# Editing a nanobody against a NifU N-terminal domain protein

The target is a NifU N-terminal domain-containing protein from Campylobacterota, part of the NIF system for iron-sulfur cluster assembly. The site is a set of strands bearing mostly nonpolar and aromatic side chains, bordered by loops rich in glutamate.

Target sequence: MENTLNQEIIEHLMHPKNYGPLENPTGVGVGHSEESGEFVIFYLSCEAETLNGVGYATNGCHDTVVLGSMFTEMIKGETLSYAAAAAEKLREKVAQGPAKQQACAQMVLTAFEAAQINQRHRHEGSDEELHAIEIDMKCEVEG

Starting nanobody (VHH) sequence: QVQLVESGGGLVQPGRSLRLSCAASGYTFIIIYMAWYRQAPGKQRELVASIIGDSLTHYADSVKGRFTISRDNGKNTVYLQMNSLKPEDTAVYYCNVDLSPYWGQGTQVTVSS

A model of the two together, with the target as the first chain:
Amino acid sequence: MENTLNQEIIEHLMHPKNYGPLENPTGVGVGHSEESGEFVIFYLSCEAETLNGVGYATNGCHDTVVLGSMFTEMIKGETLSYAAAAAEKLREKVAQGPAKQQACAQMVLTAFEAAQINQRHRHEGSDEELHAIEIDMKCEVEG
Amino acid sequence: QVQLVESGGGLVQPGRSLRLSCAASGYTFIIIYMAWYRQAPGKQRELVASIIGDSLTHYADSVKGRFTISRDNGKNTVYLQMNSLKPEDTAVYYCNVDLSPYWGQGTQVTVSS
Repeated sequence: MENTLNQEIIEHLMHPKNYGPLENPTGVGVGHSEESGEFVIFYLSCEAETLNGVGYATNGCHDTVVLGSMFTEMIKGETLSYAAAAAEKLREKVAQGPAKQQACAQMVLTAFEAAQINQRHRHEGSDEELHAIEIDMKCEVEG
Repeated sequence: QVQLVESGGGLVQPGRSLRLSCAASGYTFIIIYMAWYRQAPGKQRELVASIIGDSLTHYADSVKGRFTISRDNGKNTVYLQMNSLKPEDTAVYYCNVDLSPYWGQGTQVTVSS
């Protein structure tokens, strides 16, 4: 169990899944911290409530890269309803760990929320290219 | 495929100004993030300034108040206005788009008496 989990984390760290932009996203969101300058960009492509494309990018720590990789892999090809449940599972997974990991997960999930807001705004006729949500916590270890 | 071309560097005296430009080509995605980094000899590349979208800016403490990042909405071009230059600003300056692994050759800025 622990060895298998460590292997999963190492794989996501060495080979992040879904890292990078999408060519034709239906929504783009940013979760960012003004204080630290840290951010996550989340790209989604959704048709008929199905996430047929996901992507992310971050200047955050390795934990943020891993959490972004794990979360996007969990939801790619799934419904938005499934993605909401996956977000809760991610929160549960990190809740027993360090506060830093919780902050990194919050960055990823806030960017996903922002991307869904941007998608909704686009469906309502907005020409905005992204939606951004400021977060007042940081992922990085104090140096 | 992706090419980043930095320009505008030069040799200047302390207290003077320079304006850097960077053009991104071959990038087929909508650019969300643009940034300037710099690297002095023997040091790691460090973030100088960044812009998300067209208005969310962030600056390294060492340049805050002296440097201004901006971008052209209709073009894949980012600028860095560098005022009140100091010798410690001497470095090769590089731009980056969307945290991609692609880097140009950079543009040398030298601030010396």

All structures and binding changes here come from computer prediction, with nothing measured at the bench. Residues are numbered sequentially along each chain, not by an antibody scheme. Each step edits the parent sequence, meaning the best design so far.

At the start, the binder's CDR1 loop meets the target through Phe29, Ile32 and Tyr33, its CDR2 through Ile52, Leu56 and His58, and its CDR3 through Leu99.

## Step 1: Ile52Val

Is the Ile52Val variant a stronger or weaker binder than the parent sequence?

Result: Weaker, as predicted by the model, so the edit is dropped. In CDR2, both isoleucine and valine rest against target Val30 and Phe39. Valine is one carbon smaller and may fill this nonpolar patch less snugly.

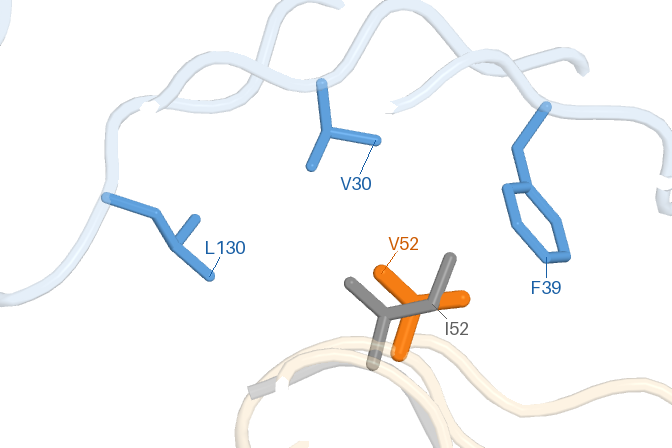
Ile52Val, with the old side chain in gray, the new one in orange, and target Val30, Phe39 and Leu130 in blue. In every panel, a dashed line is a polar contact in that particular model; the description keeps to bonds found in a majority of the models.

## Step 2: Tyr33Leu

Is there any binding penalty from Tyr33Leu?

Result: Yes, a penalty is predicted, and tyrosine stays. This CDR1 position lies against target Phe39 before and after the edit. The contacts do not explain the loss, though leucine's shape may suit the space beside that ring less well.

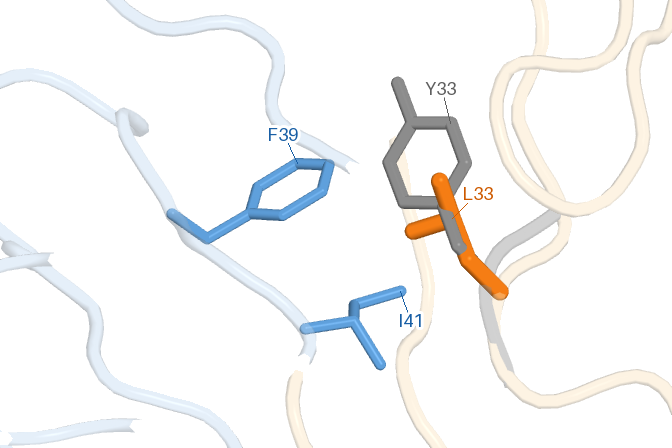
Tyr33Leu beside target Phe39 and Ile41.

## Step 3: Leu99Phe

What happens to binding of the target when the binder carries Leu99Phe?

Result: Predicted binding deteriorates, and the edit is discarded. In CDR3, leucine touches target Phe39, Ala57, Thr58 and Asn59, while phenylalanine keeps only Phe39 and Ala57. Elsewhere, binder Ile52 gains target Ile41 and binder Asp98 gains target Pro21, but CDR1 loses contacts with target Leu22 and Leu130. The rigid ring may be too bulky to sit here without disturbing its neighbours.

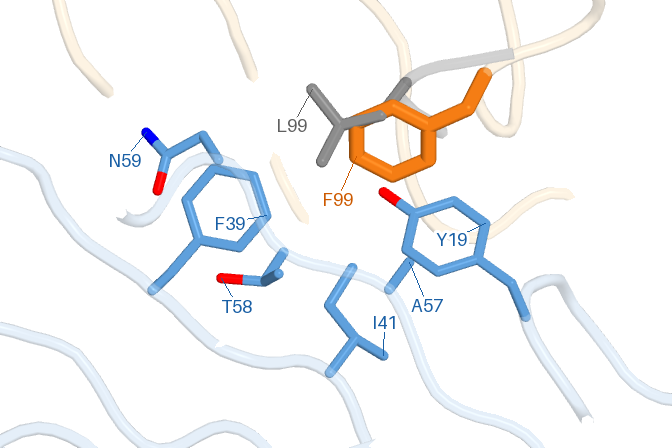
Leu99Phe among target Phe39, Ala57, Thr58 and Asn59.

## Step 4: Ile30Ser

Does Ile30Ser make a stronger or weaker binder than the parent sequence?

Result: A weaker one in the prediction, so isoleucine stays. This CDR1 side chain only grazes target Glu129, and serine makes no lasting contact with the target. So faint a contact hardly explains the outcome, and isoleucine may also help shape the loop.

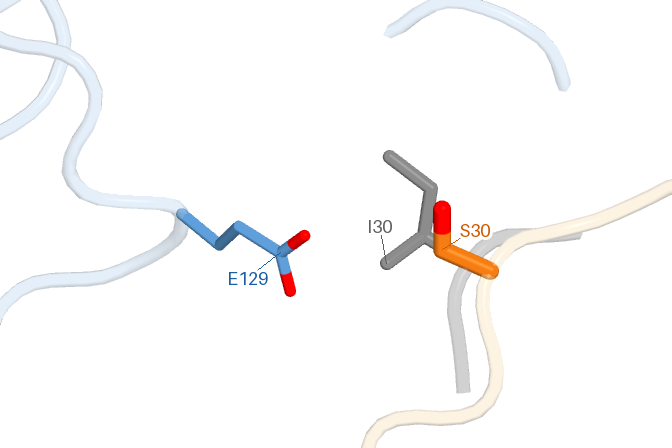
Ile30Ser near target Glu129.

## Step 5: Gly53Leu

Does Gly53Leu carry any binding penalty?

Result: Yes, a large predicted penalty, and glycine is retained. The CDR2 glycine just brushes target Leu130, and with leucine the binder can no longer be placed reliably on the target. There may be no room for a large side chain, or the turn may need backbone angles that glycine adopts most easily.

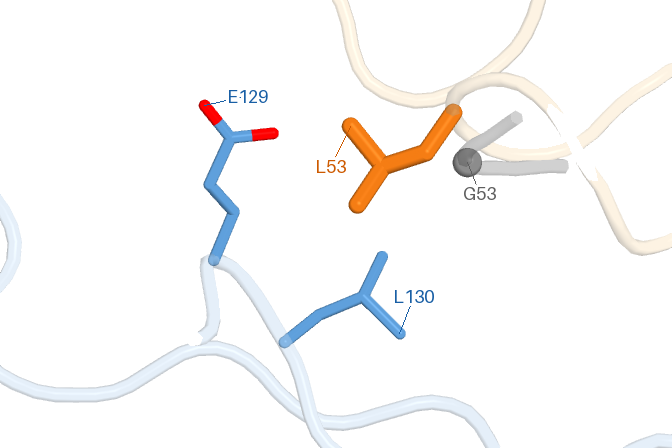
Gly53Leu near target Glu129 and Leu130.

## Step 6: Phe29Ile

What happens to binding when the nanobody carries Phe29Ile?

Result: Modelled binding deteriorates sharply, so the edit is dropped. The CDR1 ring lies along the target loop of Pro21, Leu22 and Glu23, and isoleucine loses touch with Leu22. Whether that accounts for so large a fall is unclear. Isoleucine branches close to the backbone, which might also strain CDR1.

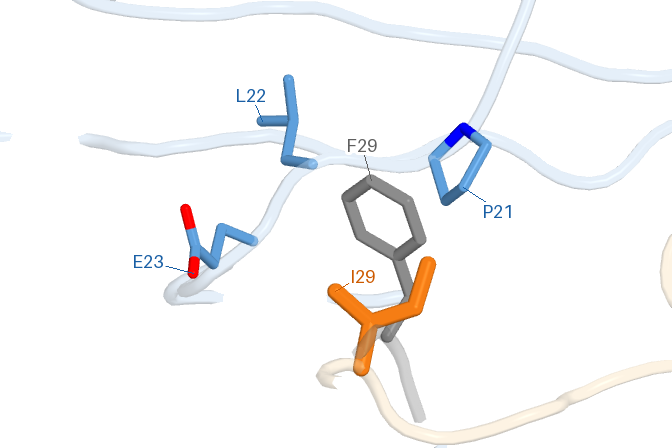
Phe29Ile against target Pro21, Leu22 and Glu23.

## Step 7: Leu99Gly

Is the Leu99Gly variant a stronger or weaker binder than the parent sequence?

Result: Stronger in the prediction, and it becomes the parent sequence. Leucine's contacts with target Phe39, Ala57, Thr58 and Asn59 give way to a backbone hydrogen bond with target Tyr19. Binder Leu47 now meets target Gly37, and binder Ile52 trades target Phe39 for His32 and Leu130.

Removing the side chain plausibly lets CDR3 bend and the binder settle more closely. That reading also fits the poorer showing of the bulkier phenylalanine.

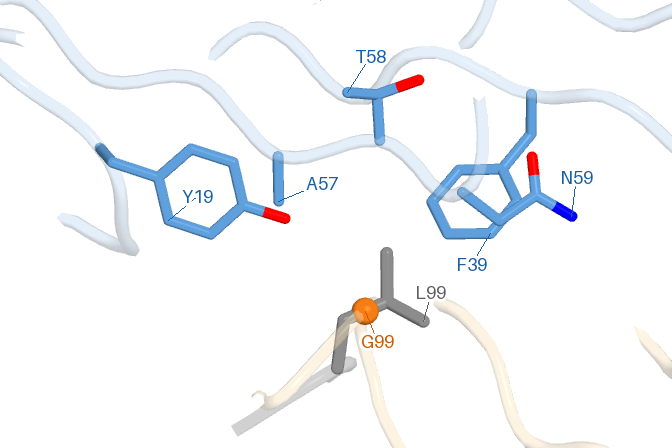
Leu99Gly with target Tyr19, Phe39, Ala57, Thr58 and Asn59.

## Step 8: Tyr33Asp

Is there any binding penalty from Tyr33Asp?

Result: Yes, a severe one is predicted, and tyrosine stays. Tyrosine leans on target Phe39, whereas the aspartate variant has no dependable bound arrangement. Burying a charge against a nonpolar surface means stripping away its water with little in return, a likely cause here.

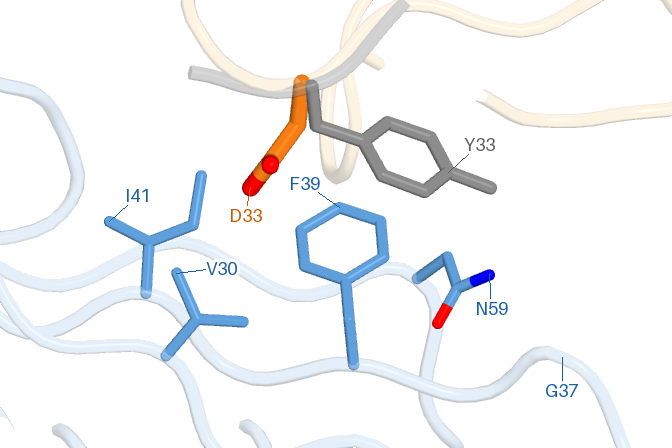
Tyr33Asp, laid onto the earlier design's pose, with target Val30, Gly37, Phe39, Ile41 and Asn59.

## Step 9: Asp98Phe

How does binding of the target respond to Asp98Phe?

Result: Computed binding deteriorates greatly, and the edit is discarded. In the parent sequence, this CDR3 aspartate sits against target Ile41. With phenylalanine the binder's placement becomes uncertain, which suggests that a large ring does not fit, even beside a nonpolar neighbour.

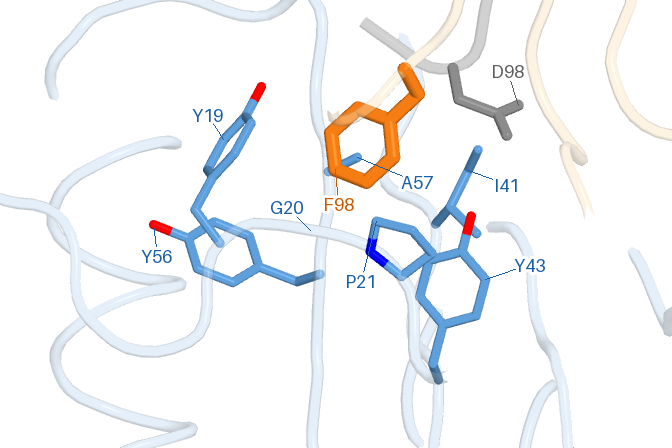
Asp98Phe among target Tyr19, Pro21, Ile41, Tyr43 and Ala57.

## Step 10: Leu56Ile

Does the Leu56Ile variant bind more strongly or more weakly than the parent sequence?

Result: More strongly, by prediction, so the edit is carried forward alongside Leu99Gly. Both versions of this CDR2 residue only skim target His32 and Ala132, leaving the gain unexplained by contacts. Isoleucine's preference for an extended backbone might steady this part of the binder.

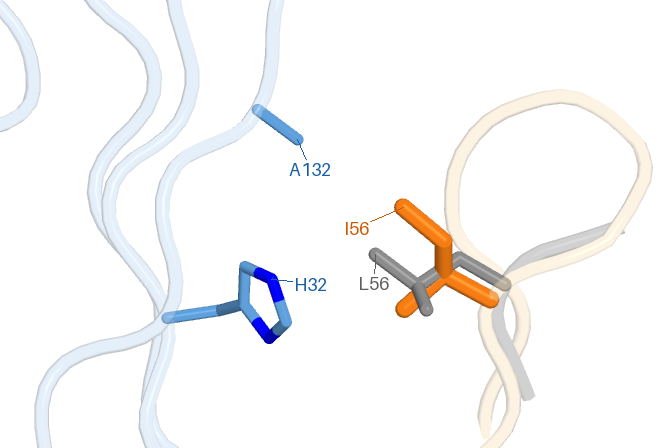
Leu56Ile near target His32 and Ala132.

## Step 11: Ile32Leu

Does Ile32Leu bring any binding penalty?

Result: Yes, a heavy one in the model, and isoleucine stays. In CDR1, isoleucine nestles among target Val28, Ile41 and Leu130. Leucine keeps Val28 and reaches target Tyr43, but gives up Ile41 and Leu130. Binder Ile30 and Leu47 also lose contacts, and binder Ile52 slips from target His32 back to Phe39. Because the two side chains are the same size, the fit in this nonpolar cluster seems to depend on shape.

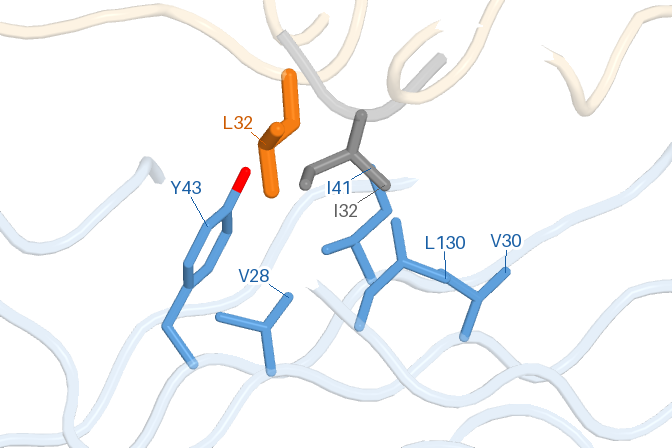
Ile32Leu among target Val28, Val30, Ile41, Tyr43 and Leu130.

## Step 12: Ile32Tyr

What happens to binding when the binder carries Ile32Tyr?

Result: Predicted binding stays about level, and the parent sequence is unchanged. Tyrosine preserves the contacts with target Val28, Ile41 and Leu130 and adds Tyr43 and Glu129. Binder Asp98 gains a hydrogen bond to target Tyr43 but leaves Ile41, and binder Ile30 leaves target Glu129. These exchanges may cancel out. Holding on to target Ile41 and Leu130 could be why tyrosine is tolerated where leucine is not.

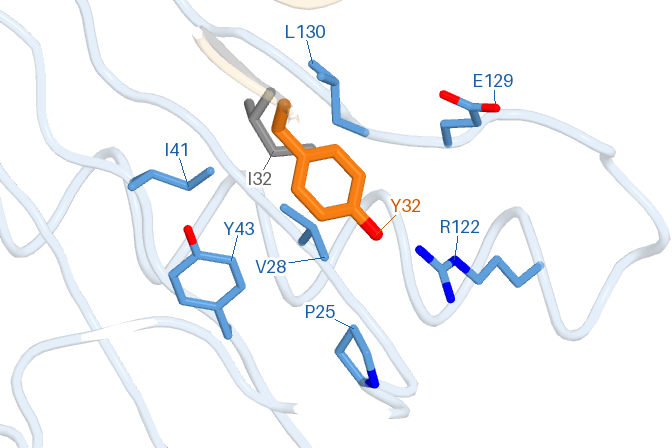
Ile32Tyr with target Val28, Ile41, Tyr43, Glu129 and Leu130.

## Step 13: Asp98Leu

Is the Asp98Leu variant a stronger or weaker binder than the parent sequence?

Result: Far weaker in the prediction, so aspartate stays. Leucine meets target Phe39 and Ala57 instead of Ile41, and the binder shifts on the target. CDR1 picks up contacts with target Glu23 and Glu129 through Thr28 and Ile32, but binder Ile32 comes away from target Val28 and Leu130. Leucine may find its own nonpolar patch at the expense of the wider fit.

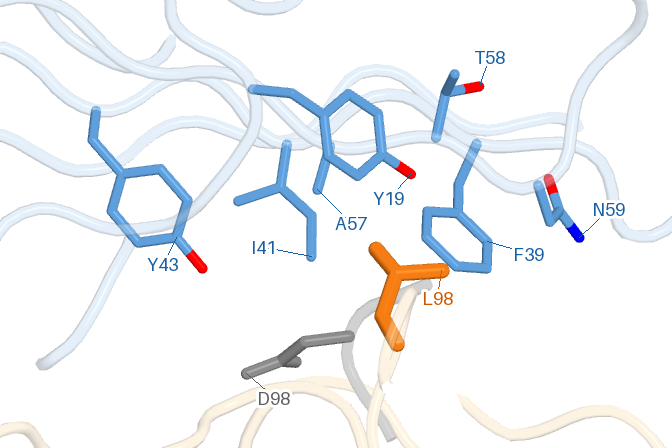
Asp98Leu with target Tyr19, Phe39, Ile41, Tyr43 and Ala57.

## Step 14: Phe29Glu

Is there any binding penalty from Phe29Glu?

Result: None is predicted, and no bonus either, so phenylalanine stays. The ring's contact with target Pro21, Leu22 and Glu23 dwindles to a light touch on Leu22 and Glu23. This spot may be exposed enough for a charge to stay in water. Lost contact alone now looks a poor explanation for Phe29Ile, although that edit has a different parent sequence.

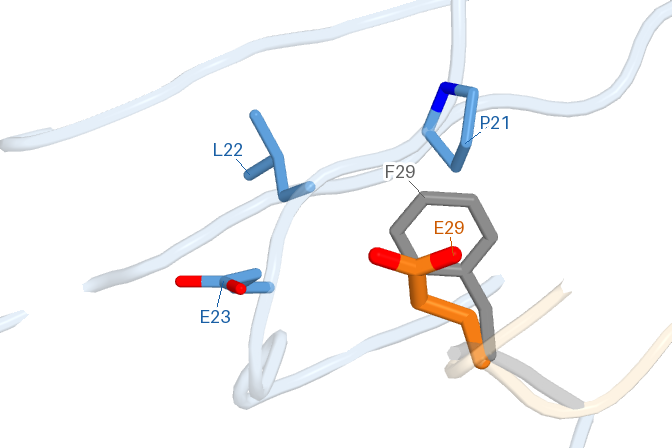
Phe29Glu beside target Pro21, Leu22 and Glu23.

## Step 15: Tyr33Trp

What becomes of binding when the nanobody carries Tyr33Trp?

Result: It is expected to stay roughly level, and the edit is not kept. Tryptophan rests on target Phe39 just as tyrosine does. The larger ring finds no new partner, so its extra surface apparently adds little.

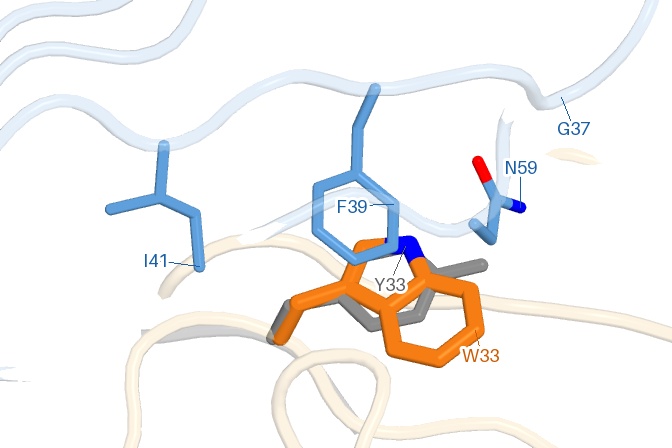
Tyr33Trp with target Gly37, Phe39, Ile41 and Asn59.

## Step 16: Asp98Asn

Does Asp98Asn give a stronger or weaker binder than the parent sequence?

Result: A weaker one, as modelled, and the edit is dropped. Asparagine keeps the contact with target Ile41 and even adds a hydrogen bond to target Tyr43, so the contacts do not account for the loss. Taken with the larger penalties for leucine and phenylalanine, this suggests that both aspartate's compact polar form and its charge matter.

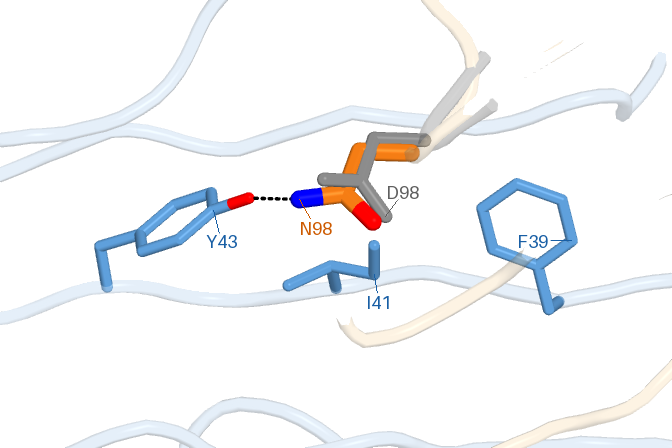
Asp98Asn near target Phe39, Ile41 and Tyr43.

## Step 17: Phe29Trp

Does Phe29Trp come with any binding penalty?

Result: The prediction shows neither penalty nor bonus, and phenylalanine remains. Tryptophan touches target Pro21 but loses Leu22 and Glu23. As with glutamate, full coverage of this target loop appears unnecessary.

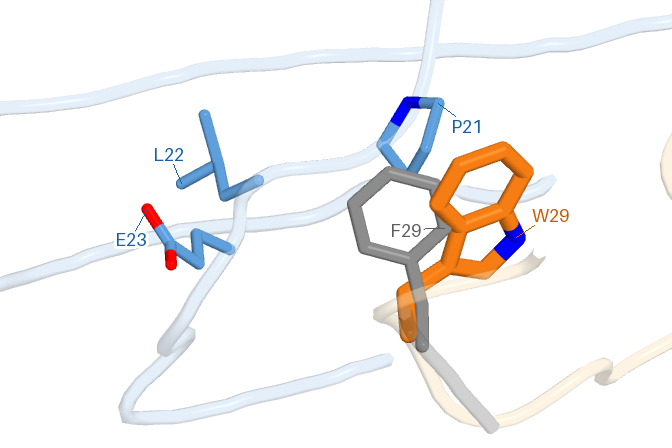
Phe29Trp beside target Pro21, Leu22 and Glu23.

## Step 18: Tyr33Val

What happens to binding of the target when the binder carries Tyr33Val?

Result: Predicted binding improves, and the edit joins the parent sequence. Valine keeps tyrosine's contact with target Phe39 and adds target Ile41, which leucine and tryptophan do not engage. A short side chain branching near the backbone may tuck against both. The comparison with leucine is imperfect, since Tyr33Leu comes before the other retained edits.

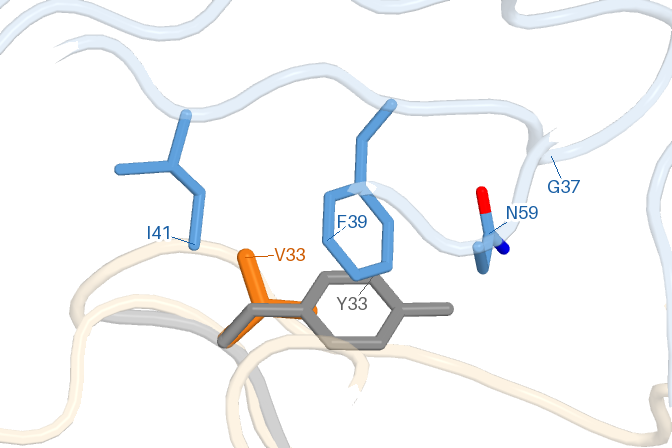
Tyr33Val with target Gly37, Phe39, Ile41 and Asn59.

## The best design

The best design is Tyr33Val/Leu56Ile/Leu99Gly. It is predicted to bind far better than the starting nanobody, and its interface is modelled with confidence.

Final sequence: QVQLVESGGGLVQPGRSLRLSCAASGYTFIIIVMAWYRQAPGKQRELVASIIGDSITHYADSVKGRFTISRDNGKNTVYLQMNSLKPEDTAVYYCNVDGSPYWGQGTQVTVSS

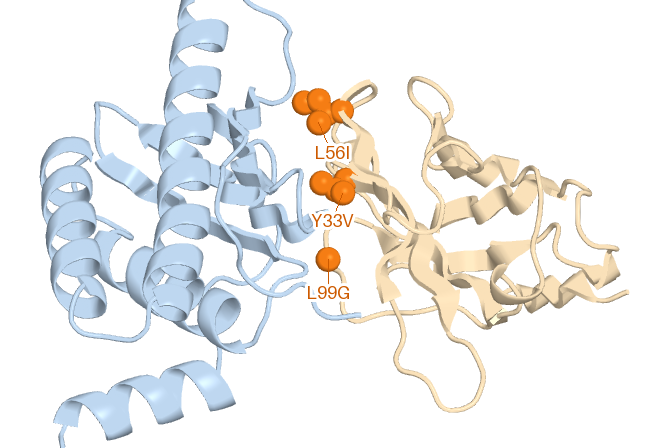
The whole final complex, with the target in pale blue, the binder in pale orange and the side chains that differ from the start as orange spheres.

## What this target wants from a binder

The predictions favor well-fitted nonpolar side chains over the target's strands. Binder Ile32 covers target Val28, Ile41, Tyr43 and Leu130, with tyrosine a tolerated substitute. Binder Val33 engages target Phe39 and Ile41, and binder Ile52 spans target Val30, His32 and Leu130. In CDR3, they favor Asp98 against target Ile41, followed by Gly99, whose backbone bonds to target Tyr19.

Around this core, the preferred binder residues are Ile30, Gly53 and Ile56, while position 29 accepts phenylalanine, tryptophan or glutamate. Binder His58 hydrogen-bonds to the backbone of target Glu34, and the binder's framework residues Tyr37, Arg45 and Leu47 meet the target's C-terminal tail, though no edit tests these contacts.

On the binder, the predictions argue most against leucine at 32 or 53, aspartate at 33, isoleucine at 29 and large nonpolar residues at 98. They also disfavor serine at 30, leucine at 33, valine at 52, asparagine at 98 and bulk at 99. Overall, they appear to favor a matching shape over a bigger side chain or an added contact.